The binder covers a mostly helical face of shikimate kinase from the Bacteroidota/Chlorobiota group, where exposed hydrophobic side chains lie among charged ones. It is a 94-residue minibinder that presents two helices to this surface. All structures and binding outcomes here are computed, and none is measured.

Target: MYHQRIYLTGFMGTGKTTLGRVVANCLGWEFFDIDKEIEKDQGCTVAAIVLEKGEAEFRRLEVLKLMELSARDGAVISLGGGSLIDGANLRLCKETGLLVYLKADLNTIYHRVKKKTTRPLFRSENDSEMTEQEAMAKLKTLFEIRKPGYESADITVETEADNFGKSIDRIINRIRSRKPERKRKN

Starting binder: NEEEIEEIEKEIESNKEFIRALLPFLKKFIKKLARLIEEAEENKDDEEAVEKIRRSIRALLVIIIIILIMIIEALEEIEELEEEIEELEEEEDQ

The two are predicted to dock like this:
């Protein structure tokens, strides 16, 4: 195996946790969700960390946790949605493992996220529920900000077009045969 | 200005804490790098072993450089914040 780490990126609602746990199981590796690891260390949610200590402090905790996880052998690491905006995080992932982007249509993401949460993710300033049109516009804005990191990935999984087993096979085959292969020269 | 200075001092301490958190990683990785360089020399006749070691050295160098850049940026932020405090203290004296 050429790489000892796989990093999963993409919006929530794209199946990062499900895919990541199955890939980790197939390889005999551990699965980590970076946000949950930070929350465990801090004793509170990411939302509470950002509210209490600010986004800059959260980003410092994030890079420190990513460094810790990137030093482990045999890890599948699910990144936060905004983790790759930071160039240090992106470069660390690209240099220490295989970066996988889980892609889905934004409309699909909206409906999956709306279905899974009792709290509106896309709340207006007046605490009223956003219209679908407003939520889609916000989602598109977030995507454009995050796009350079997502599109830097080594593998893009089209979660709607690819079946689950096929996606897993692509990732595992890539981790086992990623160029340059370990070879004897001379 | 006293409230502003206290907030700036909190930011300075946050930067110092970040640097302190980075130093153990830096030390660990520099020590590992030094060991890998020695190991490559010890195994220089085994091409497969040397190639594996060289890949590990390259990954460690990238990580070390990232840490050093983050430390430098935190130190620069501290310097800017300290200048901000000095400016606020001069305004208070007027």

Each mutant carries swaps in the binder and is compared with the incumbent, the best design so far.

## Mutant 1: Leu22Glu/Phe29Tyr

In the first helix, Leu22 rests against target Leu64 and Met67, and Phe29 against target Ala71. Swapping in Leu22Glu/Phe29Tyr is predicted to leave a far weaker binder. No reliable placement emerges. Burying a carboxylate against hydrophobic side chains is the likely cost, though the tyrosine may contribute.

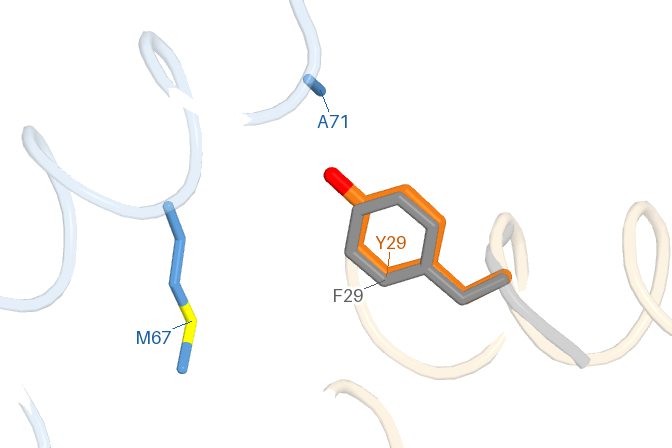
Phe29Tyr laid onto the earlier pose near target Met67 and Ala71, with the old side chain gray, the new one orange and the target's residues blue. These views use one predicted model apiece and draw its polar contacts as dashes; the text goes by what most predictions agree on, which may be fewer bonds.

## Mutant 2: Phe29Leu/Ile63Phe

Phe29 meets target Ala71, while Ile63, in the second helix, touches target Leu92 and Thr96. The model estimates that these swaps sharply diminish binding. The pose is again uncertain; leucine may leave a gap, or phenylalanine may crowd the interface.

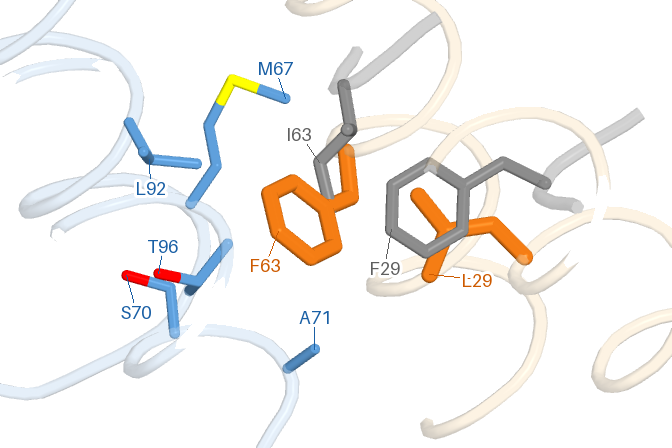
Ile63Phe and Phe29Leu with target Met67, Ser70, Ala71, Leu92 and Thr96.

## Mutant 3: Met70Arg/Glu82Lys

Met70 lies against target Val63, and Glu82 has no lasting contact. This pair makes the design bind far better in the prediction, and it becomes the incumbent. Arg70 still touches target Val63, adding a salt bridge to target Asp86 and a hydrogen bond to target Asn89. Its greasy stem and charged tip plausibly suit this boundary, since Lys82 stays clear of the target. Meanwhile, binder Glu11 pairs with target Arg60, and binder Ser14 and Asn15 lose their hydrogen bonds.

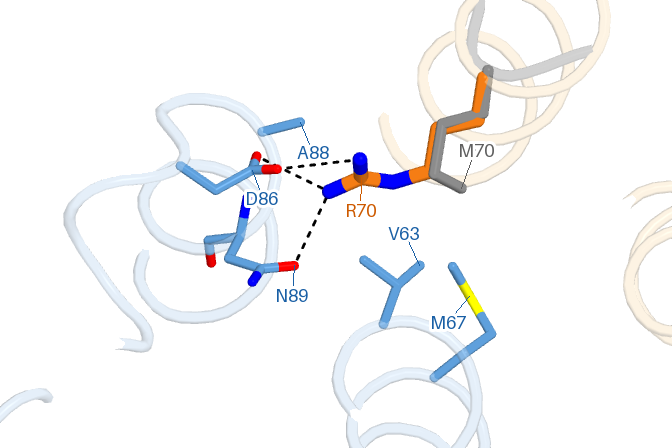
Met70Arg with target Val63, Met67, Asp86 and Asn89.

## Mutant 4: Lys52Tyr/Ile67Ala

Lys52 has no steady partner, and Ile67 touches target Met67. The swaps are expected to leave a stronger binder, and both are carried forward. Tyr52 lies against target Gln4 and forms a backbone hydrogen bond with it, while Ala67 retains target Met67. The pose shifts, and binder Lys32 reaches the backbone of target Ala71. The smaller residue may let the helices settle, but neither swap is tested alone.

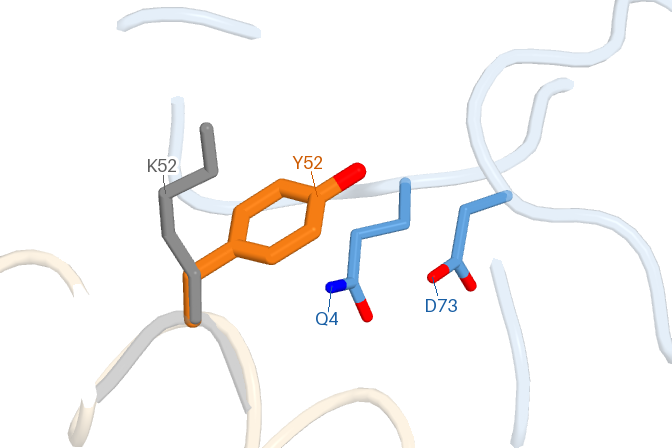
Lys52Tyr near target Gln4 and Asp73, with the old binder laid onto the new pose.

## Mutant 5: Ala21Gly/Arg70Lys

Ala21 touches target Leu64, and Arg70 engages target Val63, Asp86 and Asn89. The model estimates diminished binding. In a shifted pose, Gly21 only grazes target Leu64, and Lys70 keeps the salt bridge but misses target Asn89. Arginine's broader tip may matter, as may glycine's tendency to loosen helices.

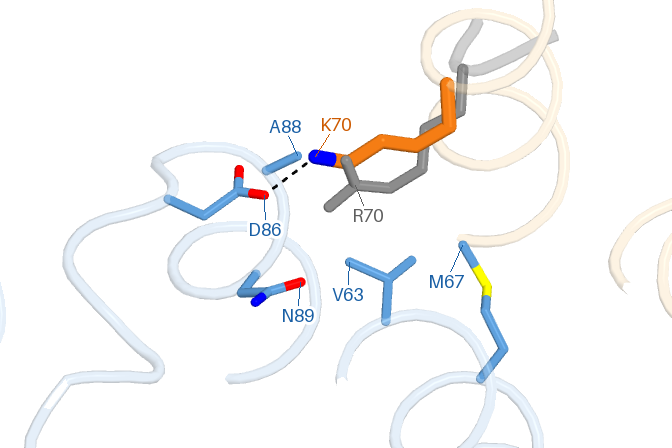
Arg70Lys with target Val63, Met67, Asp86 and Asn89.

## Mutant 6: Ile63Val/Gln94Asn

Ile63 now sits among target Met67, Ser70, Ala71 and Leu92; the terminal Gln94 has no stable contact. These swaps make the design bind worse, by prediction. Val63 reaches only target Ser70 and Asn94 remains free, suggesting that hydrophobic contact is lost in this setting.

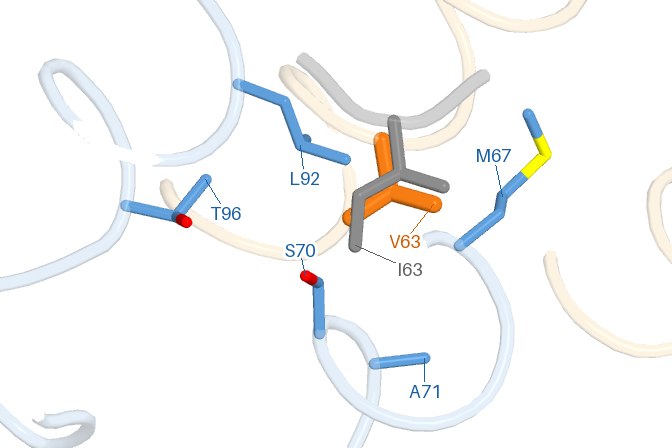
Ile63Val with target Met67, Ser70, Ala71 and Leu92.

## Mutant 7: Ser56Pro/Arg58Lys

Ser56 hydrogen-bonds to target Gln4 and Asp73, and Arg58 to the backbone of target Glu95. Swapping both is predicted to leave a much weaker binder. Lys58 forms a salt bridge with target Glu95, but Pro56 loses its partners and the pose moves. Proline lacks both a hydroxyl and a backbone NH, so it probably disrupts the polar contacts and the helix together.

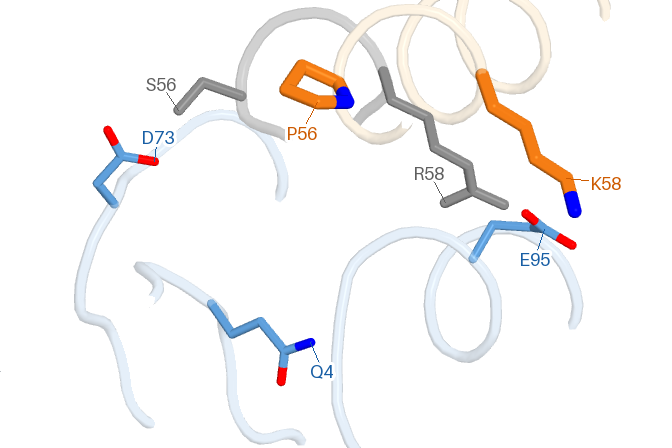
Ser56Pro and Arg58Lys with target Gln4, Asp73 and Glu95.

## Mutant 8: Leu22Glu/Arg55Pro

Leu22 covers target Leu64 and Met67; Arg55 leans on target Tyr2 and bonds to the backbone of target Met1. The model estimates a steep fall in binding. It cannot place this mutant with confidence. A buried charge and a helical proline are both plausible causes.

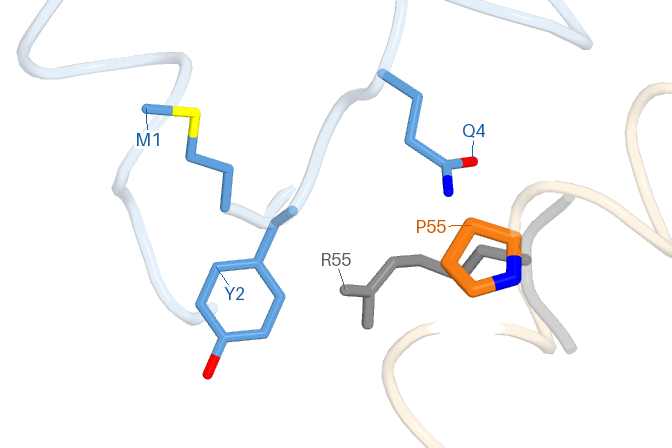
Arg55Pro laid onto the earlier pose near target Met1, Tyr2 and Gln4.

## Mutant 9: Glu51Asp/Tyr52Phe

Glu51 has no steady partner, while Tyr52 contacts target Gln4. With these swaps the design is predicted to bind about the same, and the incumbent stays. Asp51 remains free, and Phe52 lies against target Gln4 and Asp73 without the backbone bond. The tyrosine hydroxyl appears dispensable.

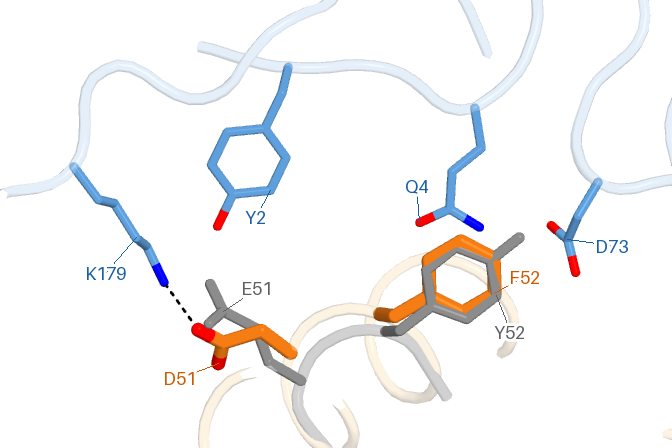
Tyr52Phe and Glu51Asp with target Tyr2, Gln4 and Asp73.

## Mutant 10: Arg55Lys/Ala59Glu

Arg55 engages target Met1 and Tyr2, and Ala59 touches target Thr96. The swaps are expected to leave a roughly equal binder, so neither is kept. Lys55 bonds to the backbone of target Tyr2, and Glu59 adds a salt bridge to target Arg5. Binder Tyr52 and Ser56 lose their hydrogen bonds to target Gln4, perhaps cancelling the gain.

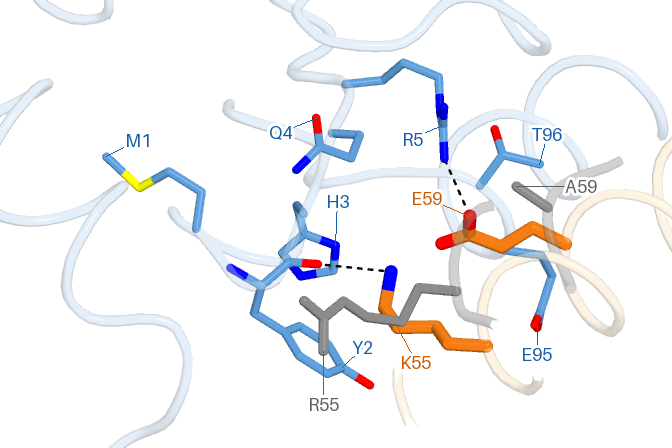
Arg55Lys and Ala59Glu with target Met1, Tyr2, Arg5 and Thr96.

## Mutant 11: Tyr52His/Ile63Val

Tyr52 rests on target Gln4, and Ile63 on target Met67, Ser70, Ala71 and Leu92. The model estimates greatly diminished binding. His52 still touches and bonds to target Gln4, while Val63 keeps only target Ser70 and Leu92. A smaller, more polar ring may compound the thinner packing, though the contacts hardly explain so large a drop.

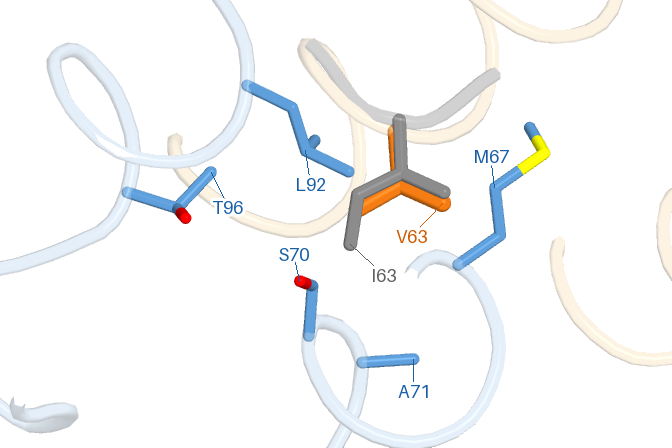
Ile63Val with target Met67, Ser70, Ala71 and Leu92.

## Mutant 12: Phe25Leu/Ile63Val

Phe25 touches target Leu64 and Glu68, and Ile63 has the same neighbors as before. These swaps make the design bind better in the prediction, giving a new incumbent. Leu25 keeps both partners, and Val63 now reaches target Met67 as well as Ser70 and Leu92. Binder Phe29 gains target Glu68, and binder Arg55 bonds to target Gln4. Valine accompanied losses in earlier mutants, so its fit seems to depend on context: a slimmer residue 25 may let the helices seat more closely.

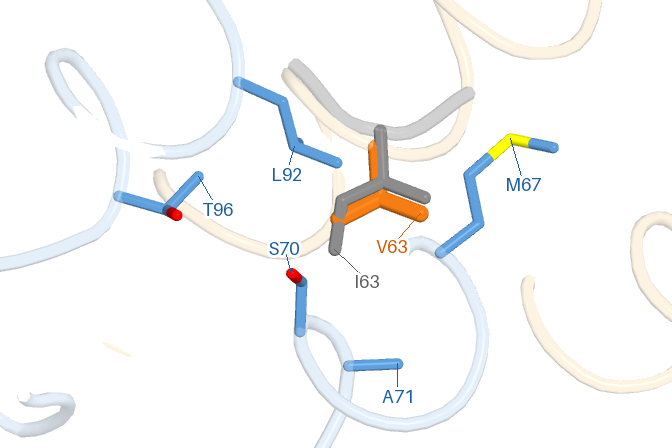
Ile63Val with target Met67, Ser70, Ala71 and Leu92.

## Mutant 13: Ser56Ala/Ala59Val

Ser56 bonds to target Gln4 and Asp73, and Ala59 meets target Thr96. Swapping in this pair is predicted to leave a weaker binder. Val59 adds contact with target Arg5, but Ala56 loses its partners and binder Leu25 leaves target Leu64 and Glu68. The missing hydroxyl or valine's added bulk could be responsible.

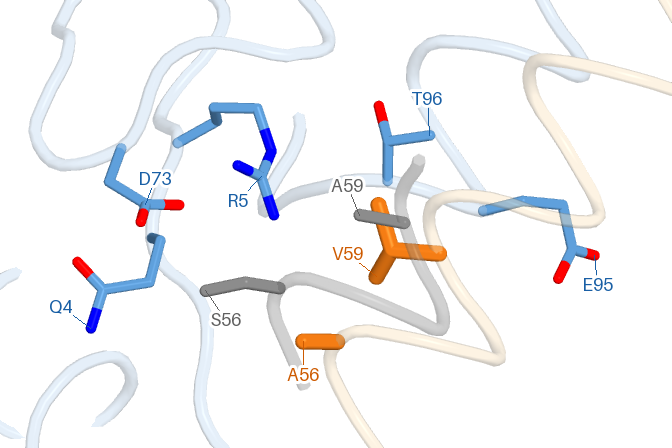
Ala59Val and Ser56Ala with target Gln4, Arg5, Asp73 and Thr96.

## Mutant 14: Arg58Trp/Ala59Met

Arg58 bonds to the backbone of target Glu95, beside Ala59 on target Thr96. The model estimates reduced binding. Trp58 and Met59 still reach those residues, but binder Leu25, Phe29 and Tyr52 each lose contact elsewhere. The extra bulk may disturb the wider fit.

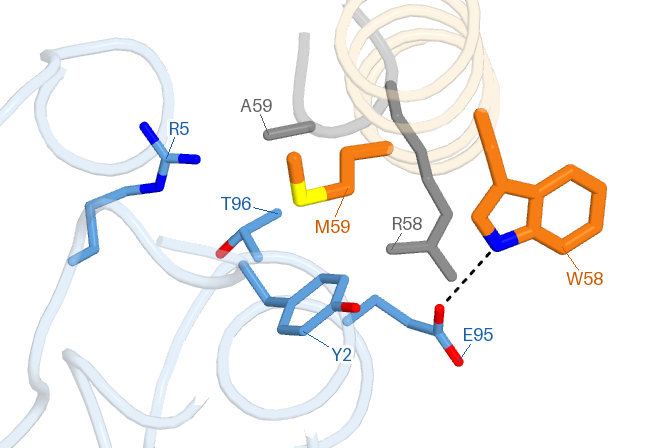
Ala59Met and Arg58Trp with target Arg5, Glu95 and Thr96.

## Mutant 15: Leu25Val/Arg58Lys

Leu25 covers target Leu64 and Glu68, and Arg58 holds the backbone of target Glu95. These swaps make the design bind far worse, as modelled. Neither new residue keeps a steady contact, and binder Ala21 loses target Leu64. Valine is probably too short here, and lysine seems unable to reproduce arginine's backbone bond.

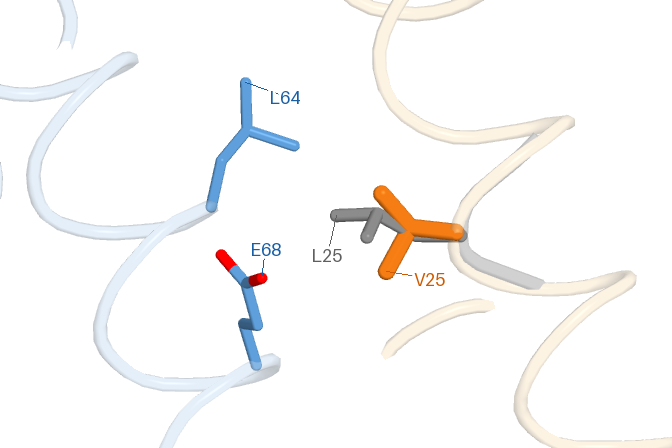
Leu25Val with target Leu64 and Glu68.

## Mutant 16: Lys32Tyr/Ala67Phe

Lys32 bonds to the backbone of target Ala71, and Ala67 touches target Met67. The swaps are expected to leave a far weaker binder. Tyr32 trades its bond for contact with target Met1, and Phe67 stays on target Met67. The pose shifts and binder Phe29 loses target Met67 and Glu68, suggesting that a large central ring wedges the surfaces apart.

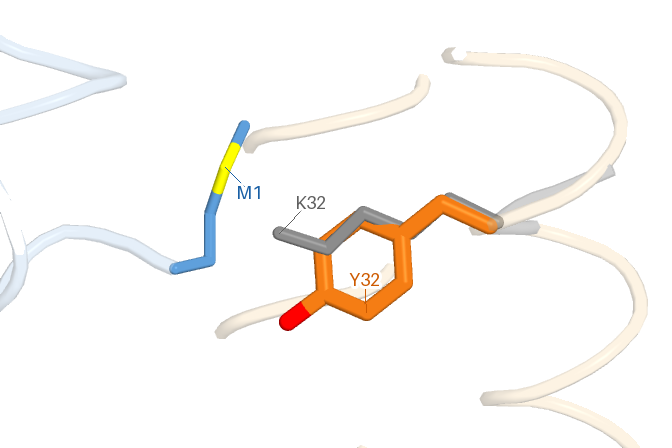
Lys32Tyr near target Met1, with the old binder laid onto the new pose.

## What the predictions favor

The best design is mutant 12, which carries Phe25Leu/Lys52Tyr/Ile63Val/Ile67Ala/Met70Arg/Glu82Lys. It is predicted to bind far better than the start, with a confidently modelled interface.

Final binder: NEEEIEEIEKEIESNKEFIRALLPLLKKFIKKLARLIEEAEENKDDEEAVEYIRRSIRALLVVIIIALIRIIEALEEIEELKEEIEELEEEEDQ

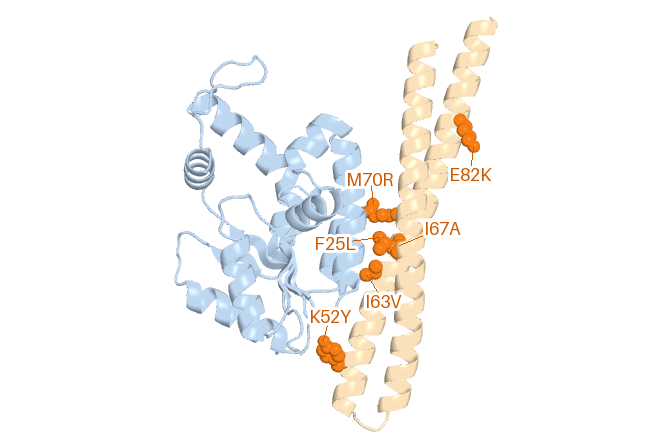
The final complex, with the target pale blue, the binder pale orange and side chains that differ from the start as orange spheres.

The predictions favor a closely fitted hydrophobic center over target Val63, Leu64, Met67 and Leu92. The binder supplies Phe18, Ala21, Leu22, Leu25 and Phe29 from its first helix, and Val63, Ile66 and Ala67 from its second. Sizes appear interdependent, since valine at 63 is favored only alongside leucine at 25.

At the rim, they favor binder Arg70 reaching target Asp86 and Asn89, Ser56 bonding to target Gln4 and Asp73, and a tyrosine or phenylalanine at 52 against target Gln4. Binder Lys32 and Arg58 supply bonds to the target's backbone.

With swaps tested in pairs, the cautions remain inferences: avoid charge at binder position 22, proline at 55 or 56, a residue as short as valine at 25, large rings at 63 or 67, and hydrophobic bulk at 58 and 59.